Researcher: The target is the bacterial putative N-acetyltransferase YsnE: MKILQDDLSSEATIALIRAHVMDLAGHSPEESCHALDLDALRAPGVTFWSVWESDTIAGCGALKALDDTHAEIKSMRTAATHLRRGVAAKLLDHIIVEARARGFKRLSLETGPHDIFAPARSLYARFGFETCPPFGSYQEDPYSVFMTRALDGPDYSAPSKSSCRQAS

The starting design is a 74-residue minibinder: MSREERARRRARRMARRYRRAVRRGEDPFEAYARLVLEMDLEEVLAFNDELLRSASGEERELLEKMFELYDHQM

Backbone model:
């Protein structure tokens, strides 16, 4: 498995993002859909990663700087062929480590209240995210759930990482 | 030893680590996530199979939820 910063030039990467945007559009009114398109993912202040098993894309995710201390996680998606392997957990752990290394103090995200988003809400909760009011330019929206966590407190990146280090 | 055989051997060790952690009172979801983060994707598949091999009906349901929790398309 490889996690790469990705310039969105490969057909596999582009196809996965388009599938993500299309699926989200099917579950929200247009005004409530906040998925980034390819141009937005290429913008300054956005870092995009892809996850690969050999030459097959397994997943993707992005980090968007909101300011010097606050960043947003966006475009998290596991490829259908790579479900049940913890790809999202591995990438989220990587993004949290990277956000800390860059000096961010807070990570936030937007997801949805519908049952189809329940796995995502549960994943983020296991990584220490809690529901919060809208952040940045977001507004209250019945189709949105906002979640946030601090980065300068206890490490929630992997529920047991700190205990493993202490046990060595 | 083949790549598949090495992955299966590691999966058995990791399954024993998971079982031990849960017997000592660690939350199953936390133990699973911690061990998954140590493994490559092929090894996680072998690990999931090994956990299911010895699972009861109730434990099987919990494992299936854990396998789905740490990935999503939405």

Modeller: All the structures here, and the effect of every swap, come from computational prediction rather than measurement.

Researcher: What does D40I do, in the loop before the binder's third helix?

Modeller: It scores far below the starting design, which remains our template, the design each swap is made on. Binder Asp40 hydrogen-bonds to the backbone of target Met1. Isoleucine's side chain cannot make that bond, which may be why the mutant has no reliable placement on the target.

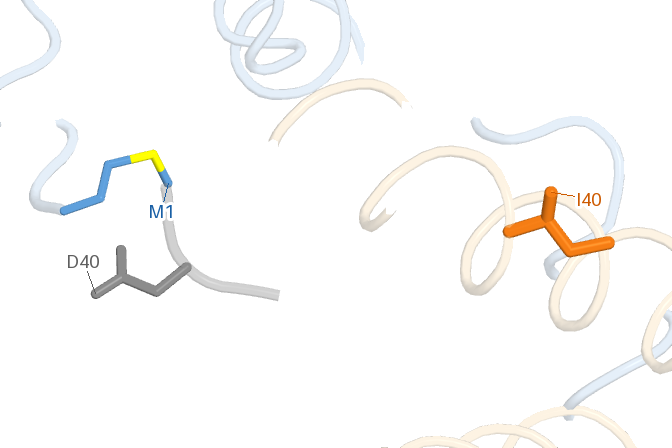
D40I is overlaid on the earlier pose near target Met1, with the old side chain gray, the new one orange and the target's residues blue. These views use one predicted model apiece and draw its polar contacts as dashes; the text follows the consensus of the predictions, so the two can differ.

Researcher: And D71L, in the binder's C-terminal tail?

Modeller: This mutant underperforms the template in silico. Binder Asp71 hydrogen-bonds to target Thr78 and to the backbone from Arg84 through Ala88, where a loop runs into a helix. Such sites often suit a carboxylate because they expose backbone amides. Leucine cannot accept those bonds, and it only grazes target Met76, with the binder in a different pose.

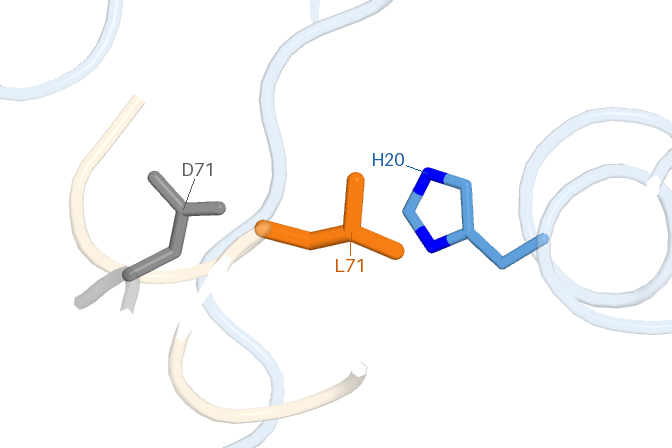
D71L is shown near target His20, with the old binder laid onto the new pose.

Researcher: What about Q73P, further along the tail?

Modeller: It scores far above the template and takes its place. Binder Pro73 keeps glutamine's backbone hydrogen bond to target Arg77 but rests against target Pro119 instead of Ala80 and Leu83. Next door, binder His72 gains a hydrogen bond to the backbone of target Met76 and a contact with Tyr124. Proline restricts the backbone, so it may hold the tail in a shape that fits. That apparently outweighs binder Asp71 losing target Thr78 and binder Leu37 losing target Ala158.

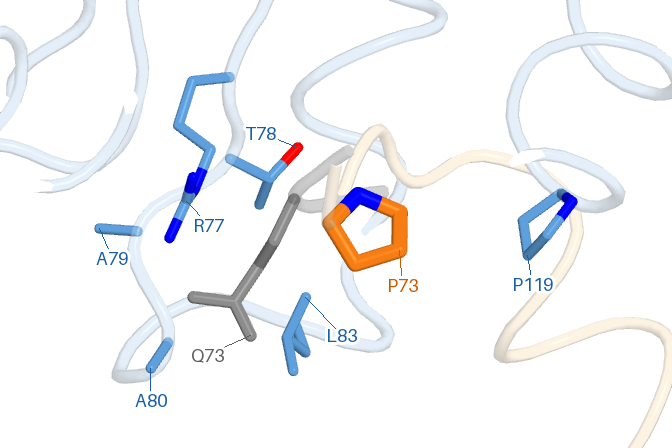
Q73P is shown among target Arg77, Ala80, Leu83 and Pro119.

Researcher: How does E30D fare, in the binder's second helix?

Modeller: It outperforms the template in silico, so it is carried forward alongside Q73P. In the Q73P design, binder Glu30 only brushes target Arg126 and Pro159, whereas Asp30 forms a salt bridge with that arginine. The charge is unchanged, which suggests that the shorter, less flexible side chain positions it better.

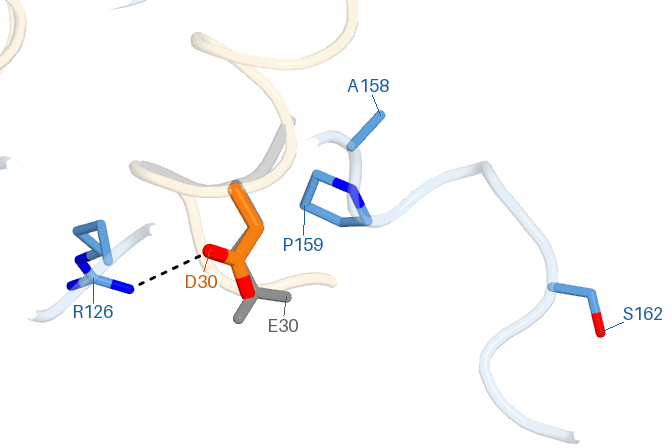
E30D appears with target Arg126 and Pro159.

Researcher: What happens with L69V, in the binder's fourth helix?

Modeller: The mutant scores below the template. Binder Leu69 lies against target Ser122 and Arg126, while valine touches Ser122 and Leu123. Its binder neighbours pick up contacts, including Glu68 with target Pro119, but binder His72 loses hydrogen bonds to the backbone of target Met76 and Thr78. The shorter, branched side chain may shift how the tail sits.

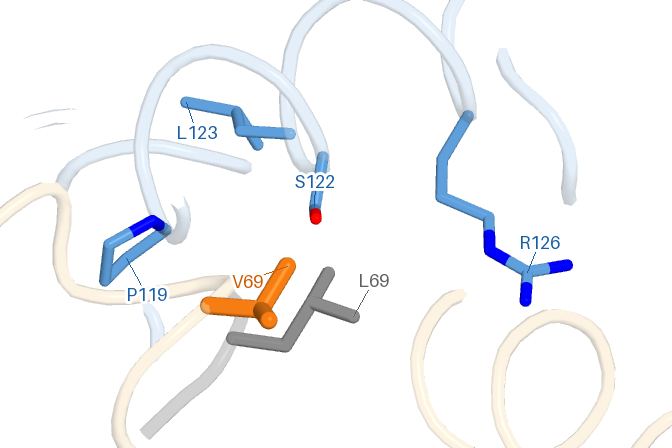
L69V is drawn beside target Pro119, Ser122, Leu123 and Arg126.

Researcher: And L69E at the same position?

Modeller: That underperforms the template by a wide margin in silico. Binder Glu69 still touches target Ser122 and even forms a salt bridge with Arg126, while binder His72 trades contact with target Arg77 for Leu123. These contacts don't explain so large a drop. Taken with valine, the result suggests that leucine's length and nonpolar character both matter.

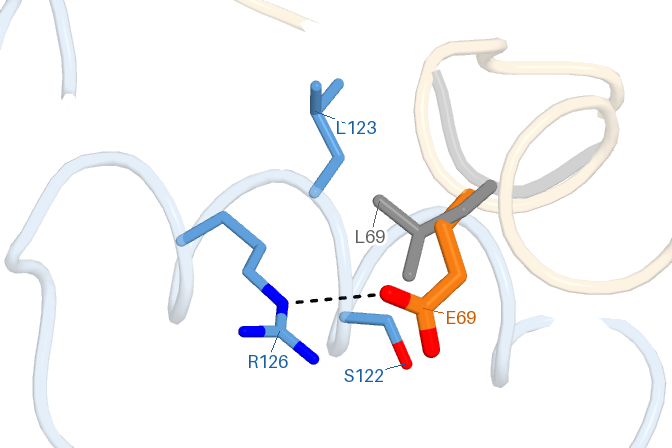
L69E is shown with target Ser122, Leu123 and Arg126.

Researcher: What does M39L do, in the loop between the binder's second and third helices?

Modeller: It scores about level with the template, and methionine stays. Either residue hydrogen-bonds to target Lys90 through its backbone, which probably explains why a similar side chain is tolerated. Binder Asp40 loses its packing against target Met1 at no evident cost.

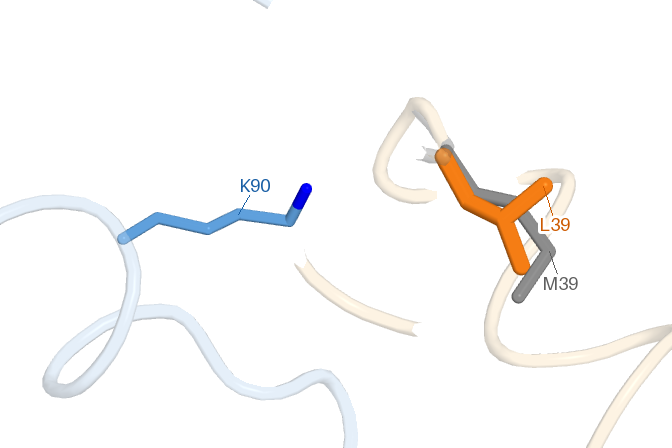
M39L appears next to target Lys90.

Researcher: How about Y70F, at the end of the binder's fourth helix?

Modeller: It scores far below the template. Binder Tyr70 lies against target Ala89 and Arg126 and makes backbone hydrogen bonds with Ala88 and Ala89. Phenylalanine retains only the Ala89 contacts, and binder Leu69 also loses target Arg126. Only a hydroxyl has been removed, so that group may help seat the ring beside the arginine.

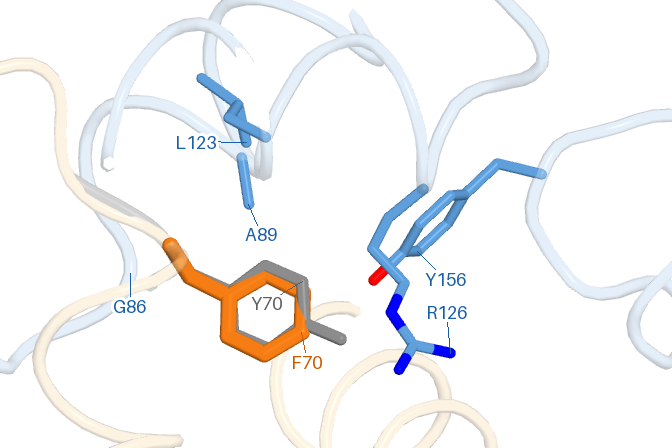
Y70F is drawn among target Ala89, Leu123 and Arg126.

Researcher: What comes of D71H, back in the tail?

Modeller: In silico it underperforms the template heavily. In the current template, binder Asp71 touches target Leu83 and hydrogen-bonds to the backbone of Arg84. With histidine, the binder cannot be placed with confidence. Since leucine also did poorly here, this target loop seems to favor a small, negatively charged hydrogen-bond acceptor.

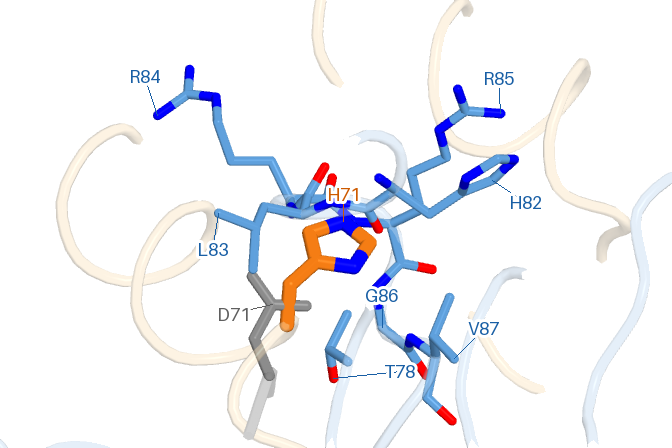
D71H is laid onto the earlier pose near target Thr78, Leu83 and Arg84.

Researcher: And Y70E?

Modeller: This mutant scores far below the template. Its pose is too uncertain to assign new contacts. Glutamate could in principle pair with target Arg126, but it lacks the broad ring that binder Tyr70 sets against that residue and Ala89. Together with Y70F, this points to a need for the whole tyrosine side chain.

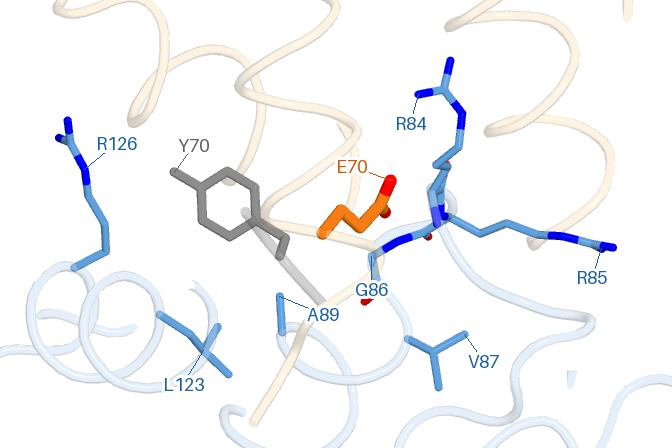
Y70E is overlaid on the earlier pose beside target Ala89, Leu123 and Arg126.

Researcher: What does L45W do, in the binder's third helix?

Modeller: It greatly underperforms the template in silico. Binder Leu45 rests on target Arg85, whose side chain has a hydrocarbon stretch suited to a nonpolar partner. Tryptophan gives no dependable pose, perhaps because its double ring is too bulky for the space.

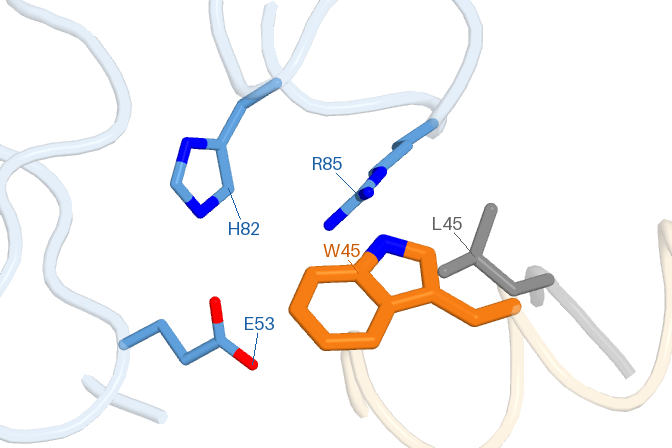
L45W is shown with target Glu53, His82 and Arg85.

Researcher: How does D30V compare, in the second helix?

Modeller: It scores far below the template. The salt bridge from binder Asp30 to target Arg126 disappears, and valine makes no lasting contact in return. Binder Tyr70 loses its contact with that arginine too, so the aspartate may hold it where other binder residues can reach it.

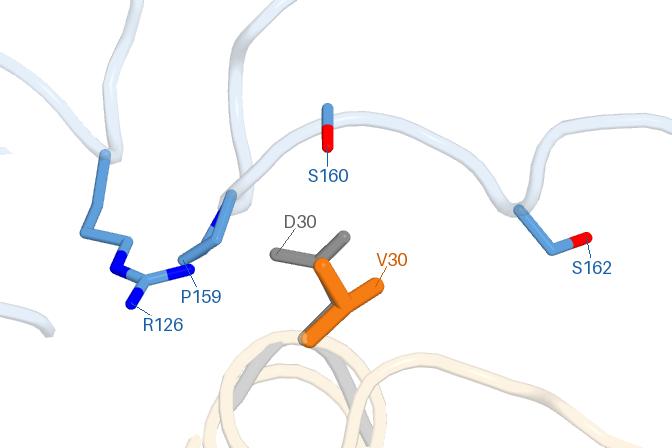
D30V appears with target Arg126, Pro159, Ser160 and Ser162.

Researcher: What about V44Y, in the third helix?

Modeller: The template far outperforms this mutant in silico. Binder Val44 sits against target Arg85, and with tyrosine there is no trustworthy model of the complex. As with L45W, a likely reason is that a large aromatic group crowds a closely fitting helix face.

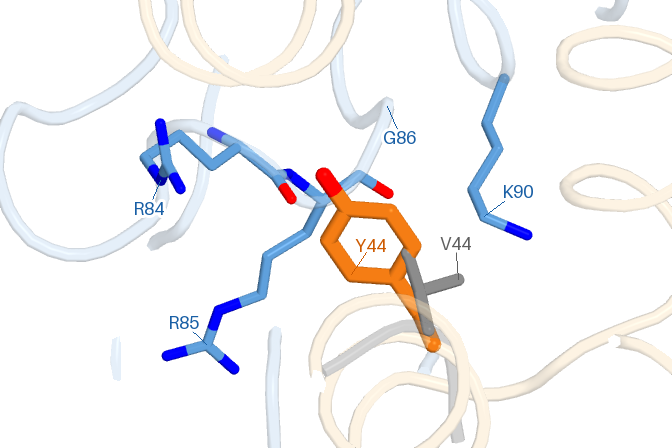
V44Y is laid onto the earlier pose near target Arg84, Arg85 and Lys90.

Researcher: And L41R, at the start of that helix?

Modeller: It scores far below the template. Binder Leu41 nestles among target Met1, Arg85, Val87 and Lys90, whereas the mutant finds no convincing position. Arginine would put a long, positively charged side chain beside two basic target residues, so repulsion and lost nonpolar packing are both plausible causes.

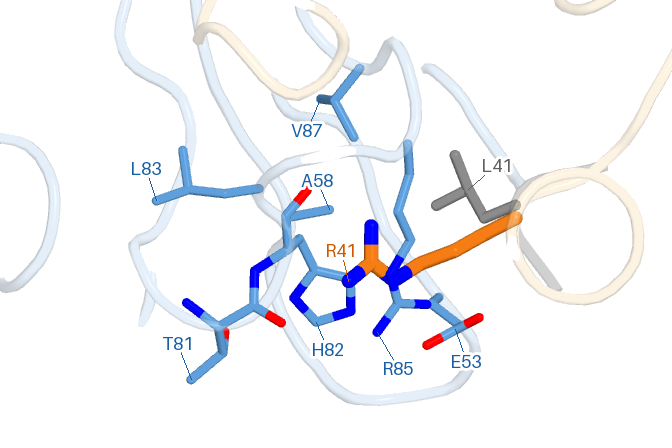
L41R is overlaid on the earlier pose among target Glu53, Arg85 and Val87.

Researcher: What happens with L37V, in the second helix?

Modeller: It underperforms the template sharply in silico. Binder Leu37 lies against target Lys90 and Asp93, and valine hardly reaches either. Both side chains are nonpolar, so the difference is probably reach, although valine is also less suited to a helix.

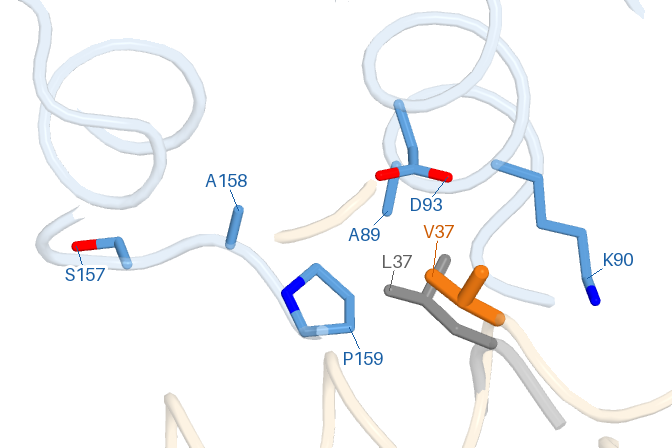
L37V is drawn near target Ala89, Lys90 and Asp93.

Researcher: How does D40W fare, in the loop that follows?

Modeller: This one scores far below the template. Binder Asp40 both touches target Met1 and hydrogen-bonds to its backbone, while tryptophan leaves the binder's placement unresolved. Isoleucine did the same despite a very different shape, which suggests that the loss of the small polar side chain is what counts.

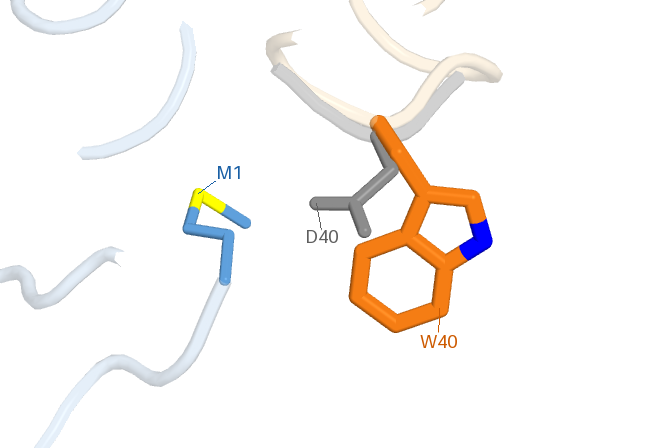
D40W is shown beside target Met1.

Researcher: What does F67Y do, in the fourth helix?

Modeller: It underperforms the template in silico. Binder Phe67 and its tyrosine replacement both lean on target Arg84, so the contacts don't account for the difference.

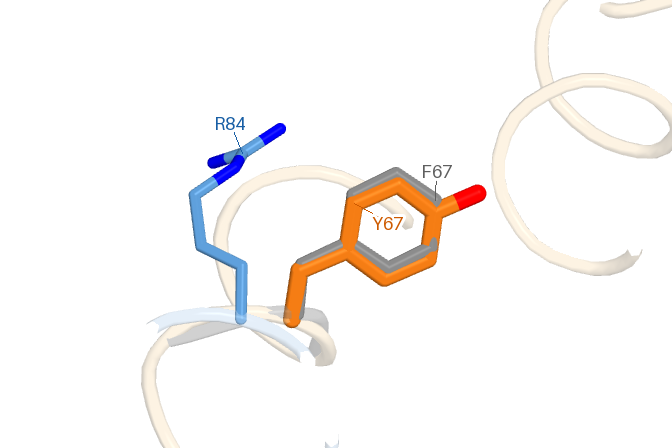
F67Y appears next to target Arg84.

Researcher: And H72K, in the tail?

Modeller: It scores below the template. Binder His72 fits among target Met76, Arg77, Ala120 and Tyr124, with hydrogen bonds to Met76, Thr78 and Tyr124. Lysine touches only target Pro119, and binder Pro73 loses its hold on target Arg77 and Pro119. Binder Leu69 and Tyr70 gain contact with target Leu123, but the flexible lysine seems a poor substitute for a compact ring that both packs and hydrogen-bonds.

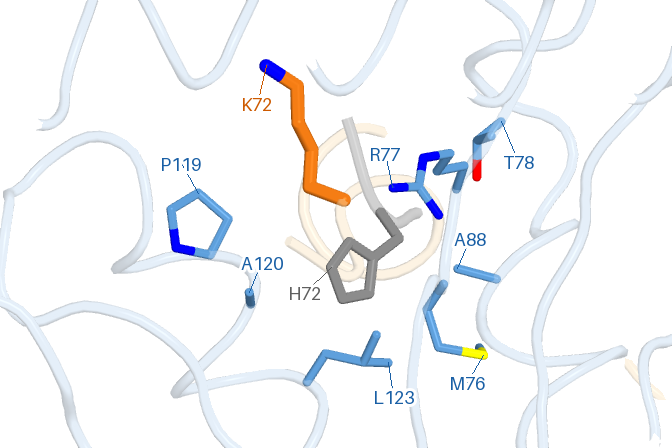
H72K is drawn among target Met76, Arg77, Thr78, Pro119 and Ala120.

Researcher: Which design comes out best overall?

Modeller: The template carrying Q73P and E30D scores far above the starting design, and its interface is predicted with confidence. Its sequence is: MSREERARRRARRMARRYRRAVRRGEDPFDAYARLVLEMDLEEVLAFNDELLRSASGEERELLEKMFELYDHPM

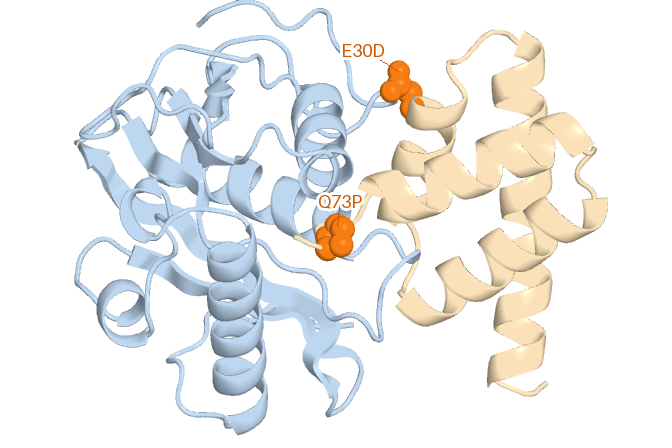
The whole final complex is shown with the target pale blue, the binder pale orange and the side chains changed by E30D and Q73P as orange spheres.

Researcher: So what does this target want from a binder?

Modeller: In the binder's tail, the predictions favor aspartate at 71 for the target backbone around Arg84, histidine at 72 for the site by target Met76 and Tyr124, and proline at 73 against target Pro119. Around target Arg126, they favor a short acidic side chain at binder position 30, with leucine at 69 and tyrosine, hydroxyl included, at 70.

Along the target's basic stretch of Arg84, Arg85 and Lys90, they favor nonpolar side chains of fitting size: binder Leu37, Leu41, Val44, Leu45 and Phe67. Binder Asp40 supplies a hydrogen bond to target Met1, while binder position 39, which makes its contact through the backbone, accepts methionine or leucine.

For predicted binding, the binder changes to avoid are replacing these aspartates with nonpolar or bulky residues, shortening the leucines at 37 and 69, and putting large aromatics at 44 or 45. The same goes for arginine at 41, lysine at 72, an added hydroxyl at 67, and glutamate at 69 or 70, even with a target arginine close by.